A leucine flanked by acids is the landmark of this site. It belongs to acyl carrier protein from Eubacteriales, and it follows directly after the serine that in this family carries the phosphopantetheine arm. The binder is a nanobody, a single antibody domain, numbered here straight along the chain. Every structure and every outcome below is computed, not measured, and any of them may be mistaken.

Target, acyl carrier protein: MTFEKVAQILADYKDMDASEIKLESTFADLGLDSLDTVEIIMNLEDEFGISIEMSEDLKTVADVVALIDEAK

Starting binder, nanobody: QVQLQESGGGLVQPGGSLRLSCAASGSDFIMDVMGWYRQDPGKGRELVALINSRGKRLYAGSVKGRFTISRDNAKNTVYLEMSSLKPEDTAVYYCNALRRTESGDAEEFWGQGTQVTVSS

Structure prediction before any mutation:
């Protein structure tokens, strides 16, 4: 549920198929640079109605899903 | 050739307020993201707040509820309203901006920094 929504947001942003996105995908694997990352985090906060703490430790889709699930 | 010019830093007592400003000059384009980072001596630079061209905002947890970021796209300027300031907010505050170039690259700009000191 969280993963599917995150994958769809990423897919829409990069104009790609959501099925290409996996939990283990890194932002670098998906071709996301620093500007993309900021915009995506802002979109995720809006979608889930939460605050996401950006850090250097956020490297994979799984990392983001875990943060969102912790924030409910 | 793009320059970010910060202003508004200074010395303030705990509980006080400051307003930082940062204007981008030297280009006709609007920055996709603007915002603020801060750095204590001997530590890395940490995110304070970011705002995109559509007005969406992102804050560090340590400043949420106390700091407000805003921007004026016509002036290519970002603002940080800082309230309820604490000694741990003492740092050099750096203006930051990001744009998407025509080639698709992300281009990043930094200001020279403005000192904020919170001390009794």
């Amino acid at each position: 549920m969280t993963f599917e929504k995150v994958a769809q947001i990423l897919a829409d942003y990069k104009d790609m198929d959501a099925s290409e996105i996996k939990l283990e995908s890194t932002f670098a694997d998906l071709g996301l640079d620093s500007l993309d990352t900021v915009e995506i985090i802002m979109n995720l906060e809006d979608e889930f109605g939460i605050s996401i703490e950006m850090s250097e430790d956020l490297k994979t889709v799984a990392d983001v899903v875990a943060l969102i699930d912790e924030a409910k | 050739q793009v320059q970010l010019q910060e202003s508004g830093g200074g010395l303030v007592q705990p509980g006080g307020s400051l307003r930082l400003s940062c204007a981008a000059s030297g280009s006709d384009f609007i920055m996709d993201v603007m915002g603020w980072y801060r750095q204590d001596p001997g530590k890395g630079r940490e995110l304070v707040a970011l705002i995109n061209s559509r007005g969406k905002r992102l804050y560090a947890g340590s400043v949420k509820g106390r700091f407000t970021i805003s921007r004026d796209n016509a002036k290519n300027t970002v603002y940080l309203e800082m309230s309820s300031l604490k000694p741990e907010d003492t740092a050099v505050y750096y203006c930051n901006a990001l744009r998407r170039t025509e080639s698709g690259d992300a281009e990043e700009f930094w200001g020279q920094g403005t000192q904020v000191t919170v001390s009794s």

The leucine is the target's L35. In the starting model the binder's D32 and V33 (CDR1) and L98 and R100 (CDR3) all rest against it. R100 also forms salt bridges with the target's D33 and D36. CDR2 covers the neighboring surface: L50 meets V38, N52 hydrogen-bonds to E39 and touches M42, R54 pairs with E39, K56 pairs with D46, and L58 sits among I41, M42 and M54. From the framework, L47 touches M54, the backbone of G61 hydrogen-bonds to E53, and K64 hydrogen-bonds to S51. Each mutant below is compared with the running best, which at first is this start.

A change is made to the binder: V33M together with L98M. The predicted outcome for binding is an improvement. V33 touches the target's L35 and V38; M33 keeps both and reaches E39 and M42 as well. M98 stays on L35, as L98 did, and the unchanged L58 gains contact with E45. The longer side chain at 33 probably helps by covering more surface, though the two edits are not tested apart. Both carry forward.

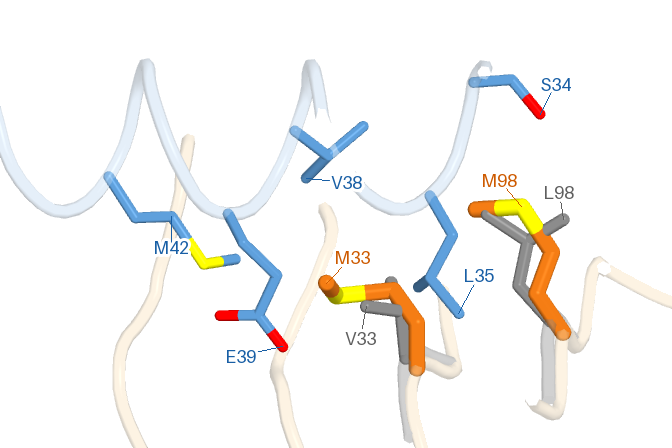
Close-up of V33M and L98M, with the old side chains in gray, the new ones in orange and the target's S34, L35, V38, E39 and M42 in blue. In every panel, a dashed line is a polar contact in that particular model; only those that persist from model to model count as bonds in the text.

Entry type: variant. Change: L50Y, R57K and R99Y. Predicted verdict: stabilizing for binding. Y50 in CDR2 rests on the target's V38 just as L50 did. K57 stays at the fringe of M42 and E45, and Y99 at the fringe of L35, like the arginines they replace. The unchanged A106 in CDR3 now meets L35. The listed contacts hardly change, so they don't explain the gain. All three edits carry forward.

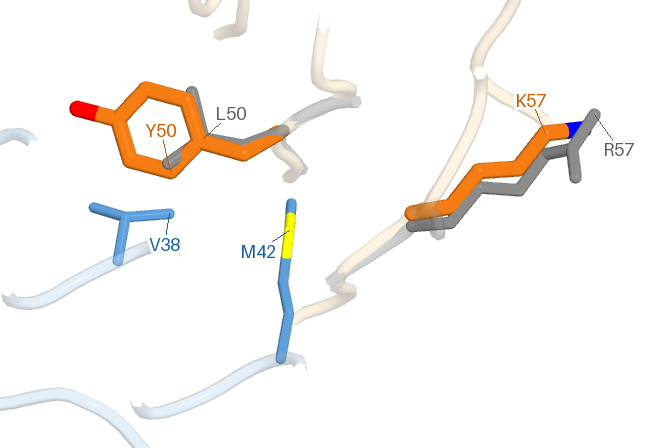
Close-up of L50Y and R57K beside the target's V38 and M42.

With the running best as the baseline, L58R plus R100K is predicted to lower affinity for the target by a wide margin. L58 sits against the target's I41, M42, E45 and M54, while R100 pairs with D33 and D36 and touches L35. The mutant has no placement reliable enough to read new contacts from. K100 keeps the positive charge, so the likelier problem is a charged R58 among mostly nonpolar neighbors. The running best stays.

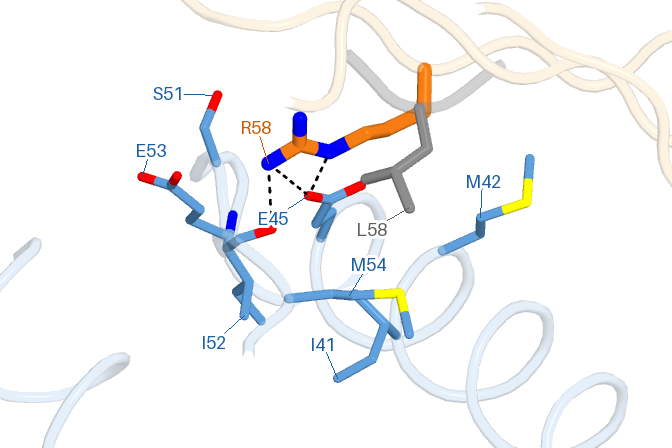
Close-up of L58R near the target's I41, M42, E45, S51, I52, E53 and M54.

After N52K, L58R and Y99I, the binder is predicted to hold on to the target far more loosely than the running best does. N52 hydrogen-bonds to the target's E39 and touches M42, L58 fills the same nonpolar patch as before, and Y99 only grazes L35. Again the model gives no trustworthy pose. Charge at 58 may be at fault once more, but three edits share this result. The running best stays.

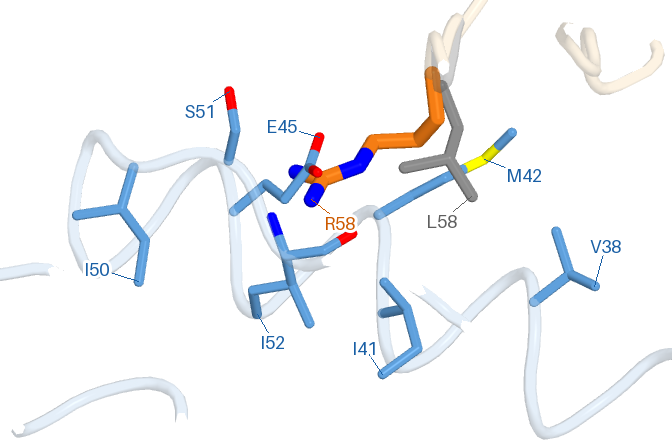
Close-up of L58R, laid onto the earlier design's pose, near the target's V38, I41, M42, E45, I50, S51 and I52.

A change is made to the binder: K56V, L58F and R100Y. The predicted outcome for binding is a steep decline. In the running best, K56 hydrogen-bonds to the target's N43 and pairs with D46, and R100 pairs with D33 and D36. L58 lies on I41, M42, E45 and M54. The mutant's position is too uncertain to show what replaces these contacts. Two positive charges facing acids are gone, a plausible reason, but F58 can't be judged separately. The edits are dropped.

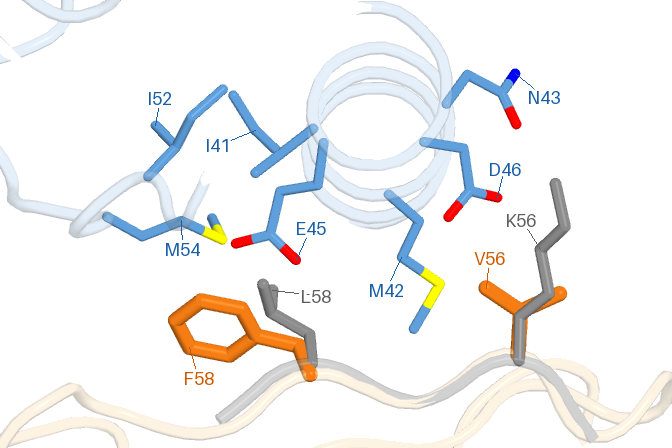
Close-up of L58F and K56V, laid onto the earlier design's pose, near the target's I41, M42, N43, E45, D46, I52 and M54.

Entry type: variant. Change: M33R, I51L and Y99R. Predicted verdict: strongly destabilizing for binding. M33 spans the target's L35, V38, E39 and M42, whereas I51 and Y99 touch only the margins, at M42 and L35. No dependable pose emerges for the mutant. R33 could in principle meet E39, but a charged group probably fits poorly against L35, V38 and M42. The other two edits may contribute. The running best stays.

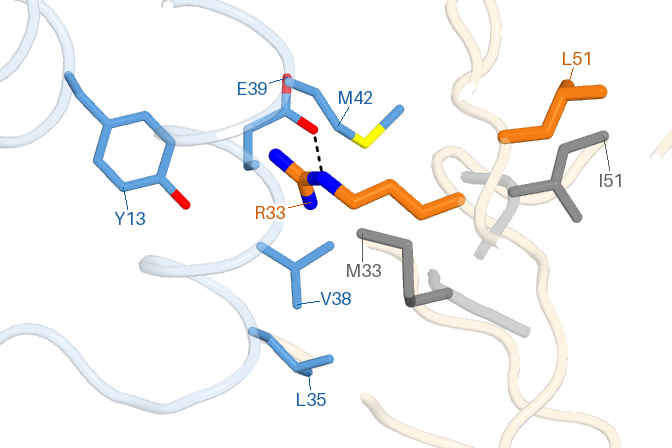
Close-up of M33R and I51L near the target's Y13, L35, V38, E39 and M42.

With the running best as the baseline, D32M plus R100I is predicted to lower affinity for the target severely. D32 rests on the target's L35, and R100 touches L35 while pairing with D33 and D36. The model can't settle the mutant's contacts. I100 is nonpolar and cannot pair with the two acids, which likely costs more than any added greasiness near L35 returns. M32 remains a possible second cause. Neither edit is kept.

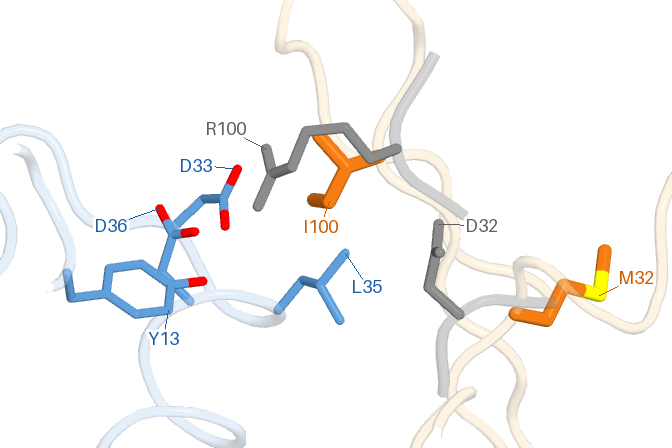
Close-up of R100I and D32M, laid onto the earlier design's pose, near the target's Y13, D33, L35 and D36.

After M33V and Y50L, the binder is predicted to hold on to the target more loosely than the running best does. V33 keeps the target's L35 and V38 but gives up E39 and M42. L50 still meets V38, as Y50 did, and M98 gains a contact there. The shorter side chain at 33 probably explains part of the loss, but Y50L changes alongside it. The running best stays.

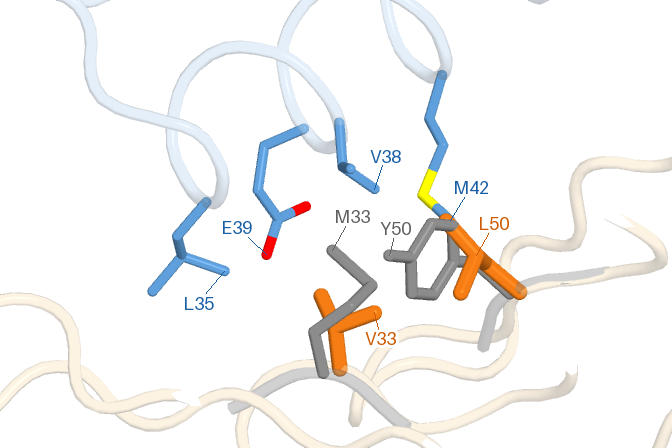
Close-up of M33V and Y50L near the target's L35, V38, E39 and M42.

A change is made to the binder: N52V and R100L. The predicted outcome for binding is a large decline. N52 hydrogen-bonds to the target's E39 and rests on E39 and M42; R100 pairs with D33 and D36 beside L35. The mutant yields no pose worth reading. Neither new side chain can form the polar contact it replaces, a likely reason, though the shares of the two edits are unknown. Both are dropped.

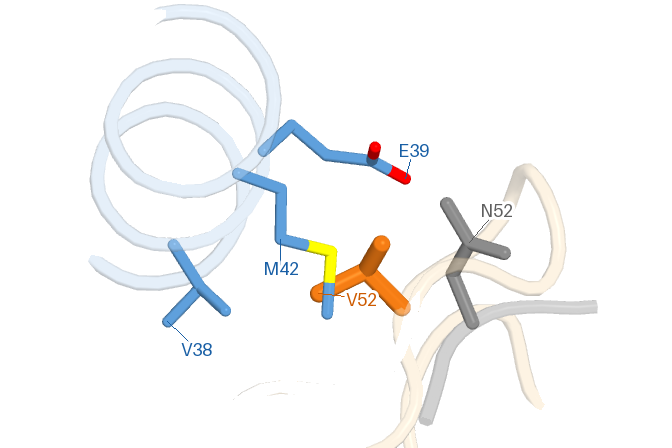
Close-up of N52V, laid onto the earlier design's pose, near the target's V38, E39 and M42.

Entry type: variant. Change: R54N, K56Y and R100N. Predicted verdict: strongly destabilizing for binding. R54 pairs with the target's E39, K56 with D46, and R100 with D33 and D36. No replacement contacts can be read with confidence. Three positive charges vanish opposite an acidic surface, which probably matters, although the three losses can't be weighed singly. The running best stays.

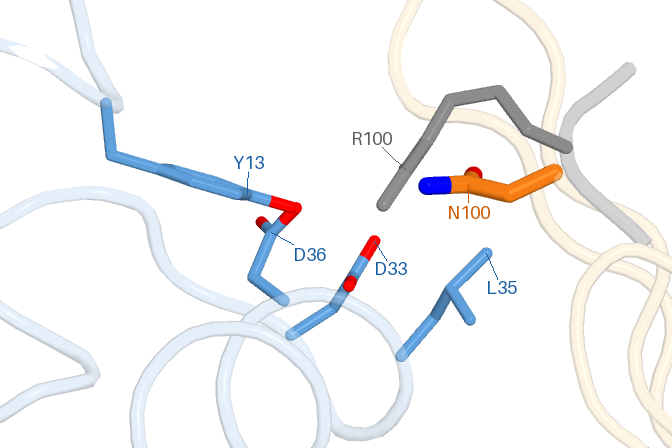
Close-up of R100N, laid onto the earlier design's pose, near the target's Y13, D33, L35 and D36.

With the running best as the baseline, R100K plus A106N is predicted to keep affinity for the target about level. K100 retains the salt bridges to the target's D33 and D36 but leaves L35. N106 trades A106's contact with L35 for one with D33, and M33 also loses L35. The preserved charge pairing may offset the thinner cover on the leucine. With no gain, the running best stays.

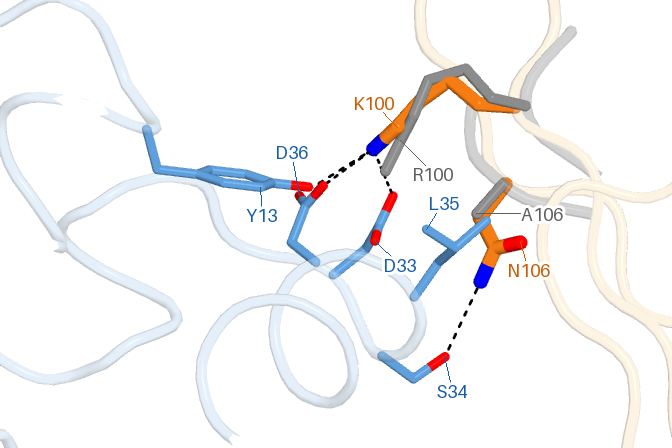
Close-up of R100K and A106N near the target's Y13, D33, S34, L35 and D36.

After Y50F and N52Y, the binder is predicted to hold on to the target far more loosely than the running best does. Y50 rests on the target's V38, and N52 hydrogen-bonds to E39 while touching M42. The mutant's pose is too doubtful to compare. F50 is close to Y50 in size, so the much bulkier Y52 is the likelier culprit, but that remains a guess. Neither edit is kept.

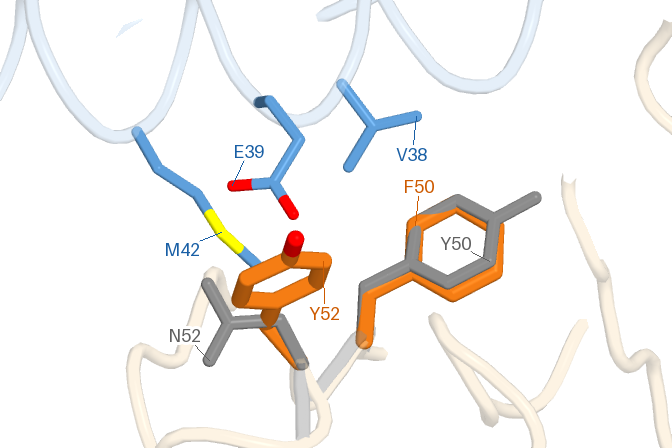
Close-up of N52Y and Y50F, laid onto the earlier design's pose, near the target's V38, E39 and M42.

A change is made to the binder: D32F and L58H. The predicted outcome for binding is a sharp decline. F32 makes no lasting contact, where D32 rests on the target's L35. H58 keeps M42 and M54 and hydrogen-bonds to E45, but loses I41. Y50 gains M42 and M54; K56 gains contact with D46 but loses its hydrogen bond to N43, and M98 leaves S34. The more polar H58 may suit the nonpolar patch less well, though this hardly accounts for so large a drop. The running best stays.

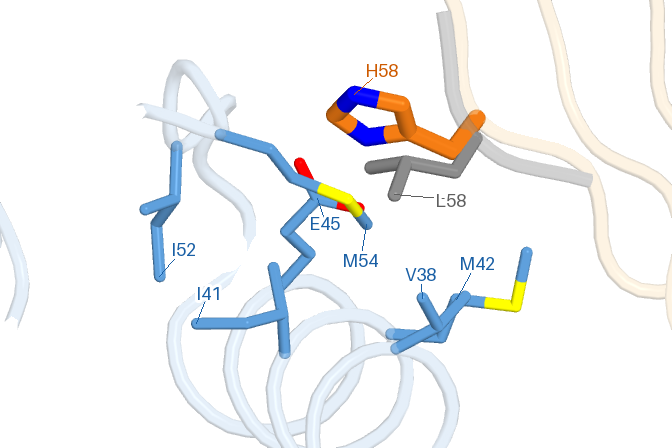
Close-up of L58H near the target's V38, I41, M42, E45, I52 and M54.

Entry type: variant. Change: R54K and A106K. Predicted verdict: strongly destabilizing for binding. The whole pose shifts. K54 loses R54's pairing with the target's E39, while K106 leaves L35 and forms salt bridges with D33 and D36. K56 picks up E45 and Y50 picks up L35, but D32 loses L35 and N52 loses E39. The new charge at 106 may draw the binder out of register, so added salt bridges don't guarantee a better fit. The edits are dropped.

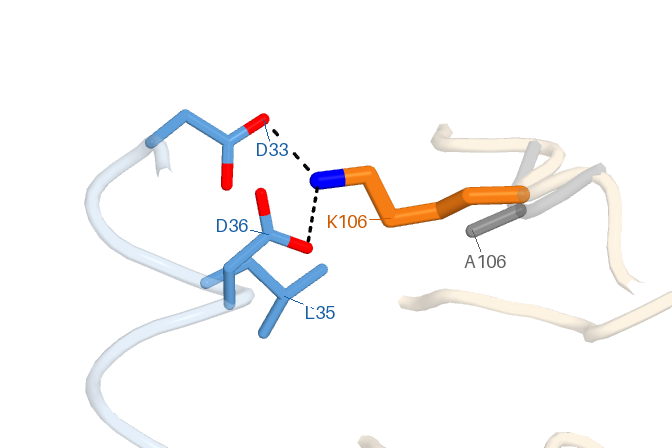
Close-up of A106K, with the old binder laid onto the new pose, near the target's D33, L35 and D36.

With the running best as the baseline, S53I plus L58Y is predicted to raise affinity for the target. Y58 keeps all of L58's contacts, with the target's I41, M42, E45 and M54, and its side chain adds hydrogen bonds to the backbone of I52 and M54. K56 also gains contact with D46. Position 53 has no lasting contact before or after. The aromatic ring with its polar hydroxyl probably suits this mixed patch. Both edits carry forward.

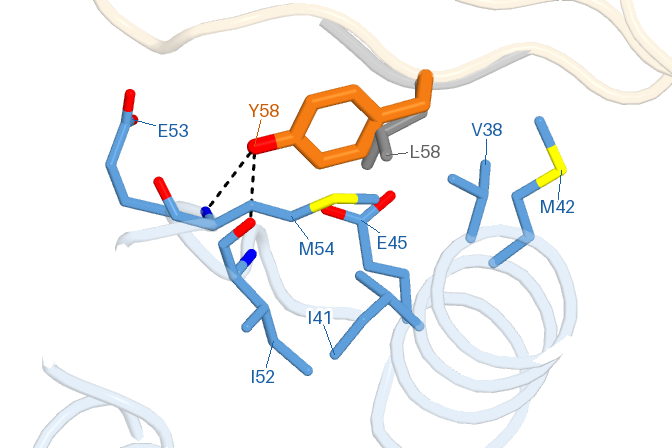
Close-up of L58Y near the target's V38, I41, M42, E45, I52, E53 and M54.

After K57R, Y99M and A106V, the binder is predicted to hold on to the target about as tightly as the running best does. R57 stays at the fringe of the target's M42 and E45, as K57 did. M99 loses Y99's faint touch on L35, while V106 keeps L35 and adds D33. These are small shifts at the edge of the interface, which may be why little changes. The running best stays.

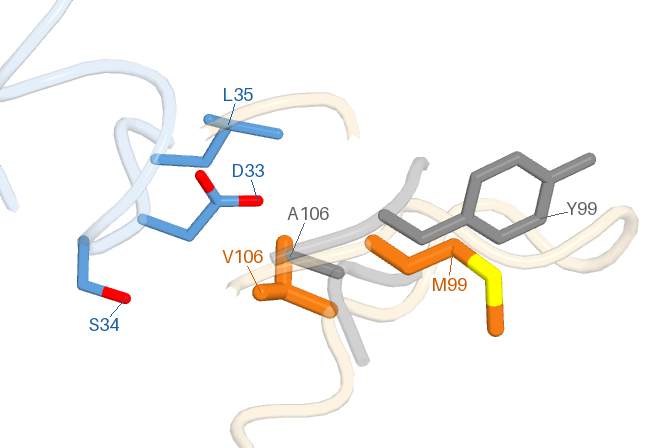
Close-up of A106V and Y99M near the target's D33, S34 and L35.

A change is made to the binder: Y50V and I51L. The predicted outcome for binding is a severe decline. V50 only skims the target's V38 and M42, where Y50 rests firmly on V38. L51 stays at the edge of M42, as I51 did, and D32 loses L35. The smaller V50 probably covers too little surface, though I51L may add to the loss. Neither edit is kept.

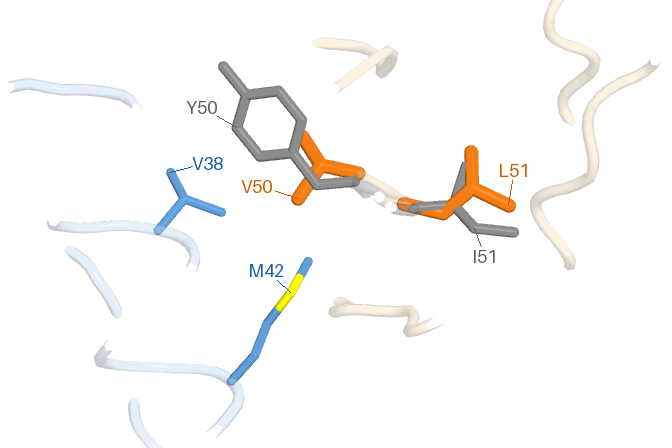
Close-up of Y50V and I51L near the target's V38 and M42.

Entry type: variant. Change: I51L, Y99V and G104Y. Predicted verdict: strongly destabilizing for binding. In the running best all three positions are marginal: I51 near the target's M42, Y99 near L35 and G104 near D33. The mutant has no pose to rely on, and such slight contacts don't explain so large a drop. Putting a bulky tyrosine in place of glycine may disturb CDR3 itself. The running best stays.

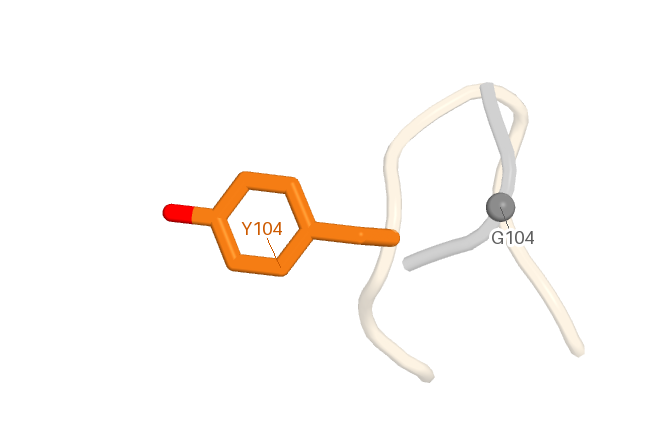
Close-up of G104Y, laid onto the earlier design's pose, with no target residue close enough to be drawn.

The overall best is therefore the mutant that added S53I and L58Y to the two earlier sets of accepted edits. It is predicted to bind far better than the start.

Final binder: QVQLQESGGGLVQPGGSLRLSCAASGSDFIMDMMGWYRQDPGKGRELVAYINIRGKKYYAGSVKGRFTISRDNAKNTVYLEMSSLKPEDTAVYYCNAMYRTESGDAEEFWGQGTQVTVSS

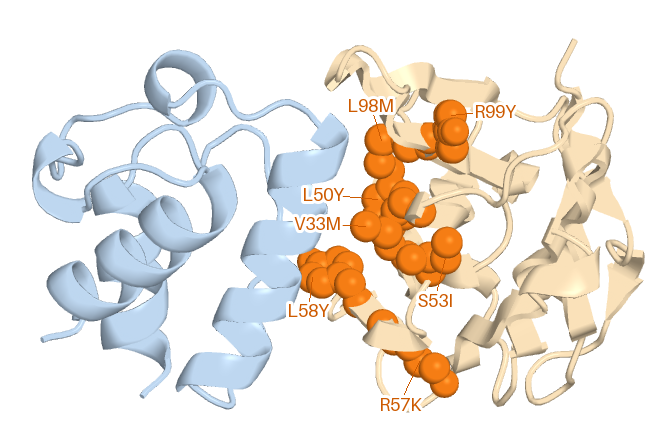
The whole final complex, with the target in pale blue, the binder in pale orange and the side chains that differ from the start as orange spheres.

What this target wants, as far as the predictions go, is a nonpolar center held in place by positive charge. Around L35, V38 and M42 they favor a long, uncharged side chain at 33, where M does better than V or R in the sets tried. At 50 they favor Y; L, F and V all arrive in weaker mutants, each with a partner edit. At 58 they favor Y, which covers I41, M42 and M54 and also hydrogen-bonds to the backbone; R fares badly twice, and F and H each fail in company.

Around that center, the target's acids call for matching partners. Position 100 needs a positive charge for D33 and D36: K holds level in one pairing, while every uncharged replacement falls in a mutant that fares far worse. R54 facing E39, K56 facing D46 and N52 facing E39 are best left alone, since every set that alters them drops sharply, even when R54 becomes K. D32, beside L35, also looks worth keeping. At 106, small or uncharged side chains are tolerated, but K comes with a shifted pose. I51L appears only in mutants that fare far worse, so it is a risk, though never tested alone. The predictions advise against placing charge in the nonpolar patch or removing it opposite the acids.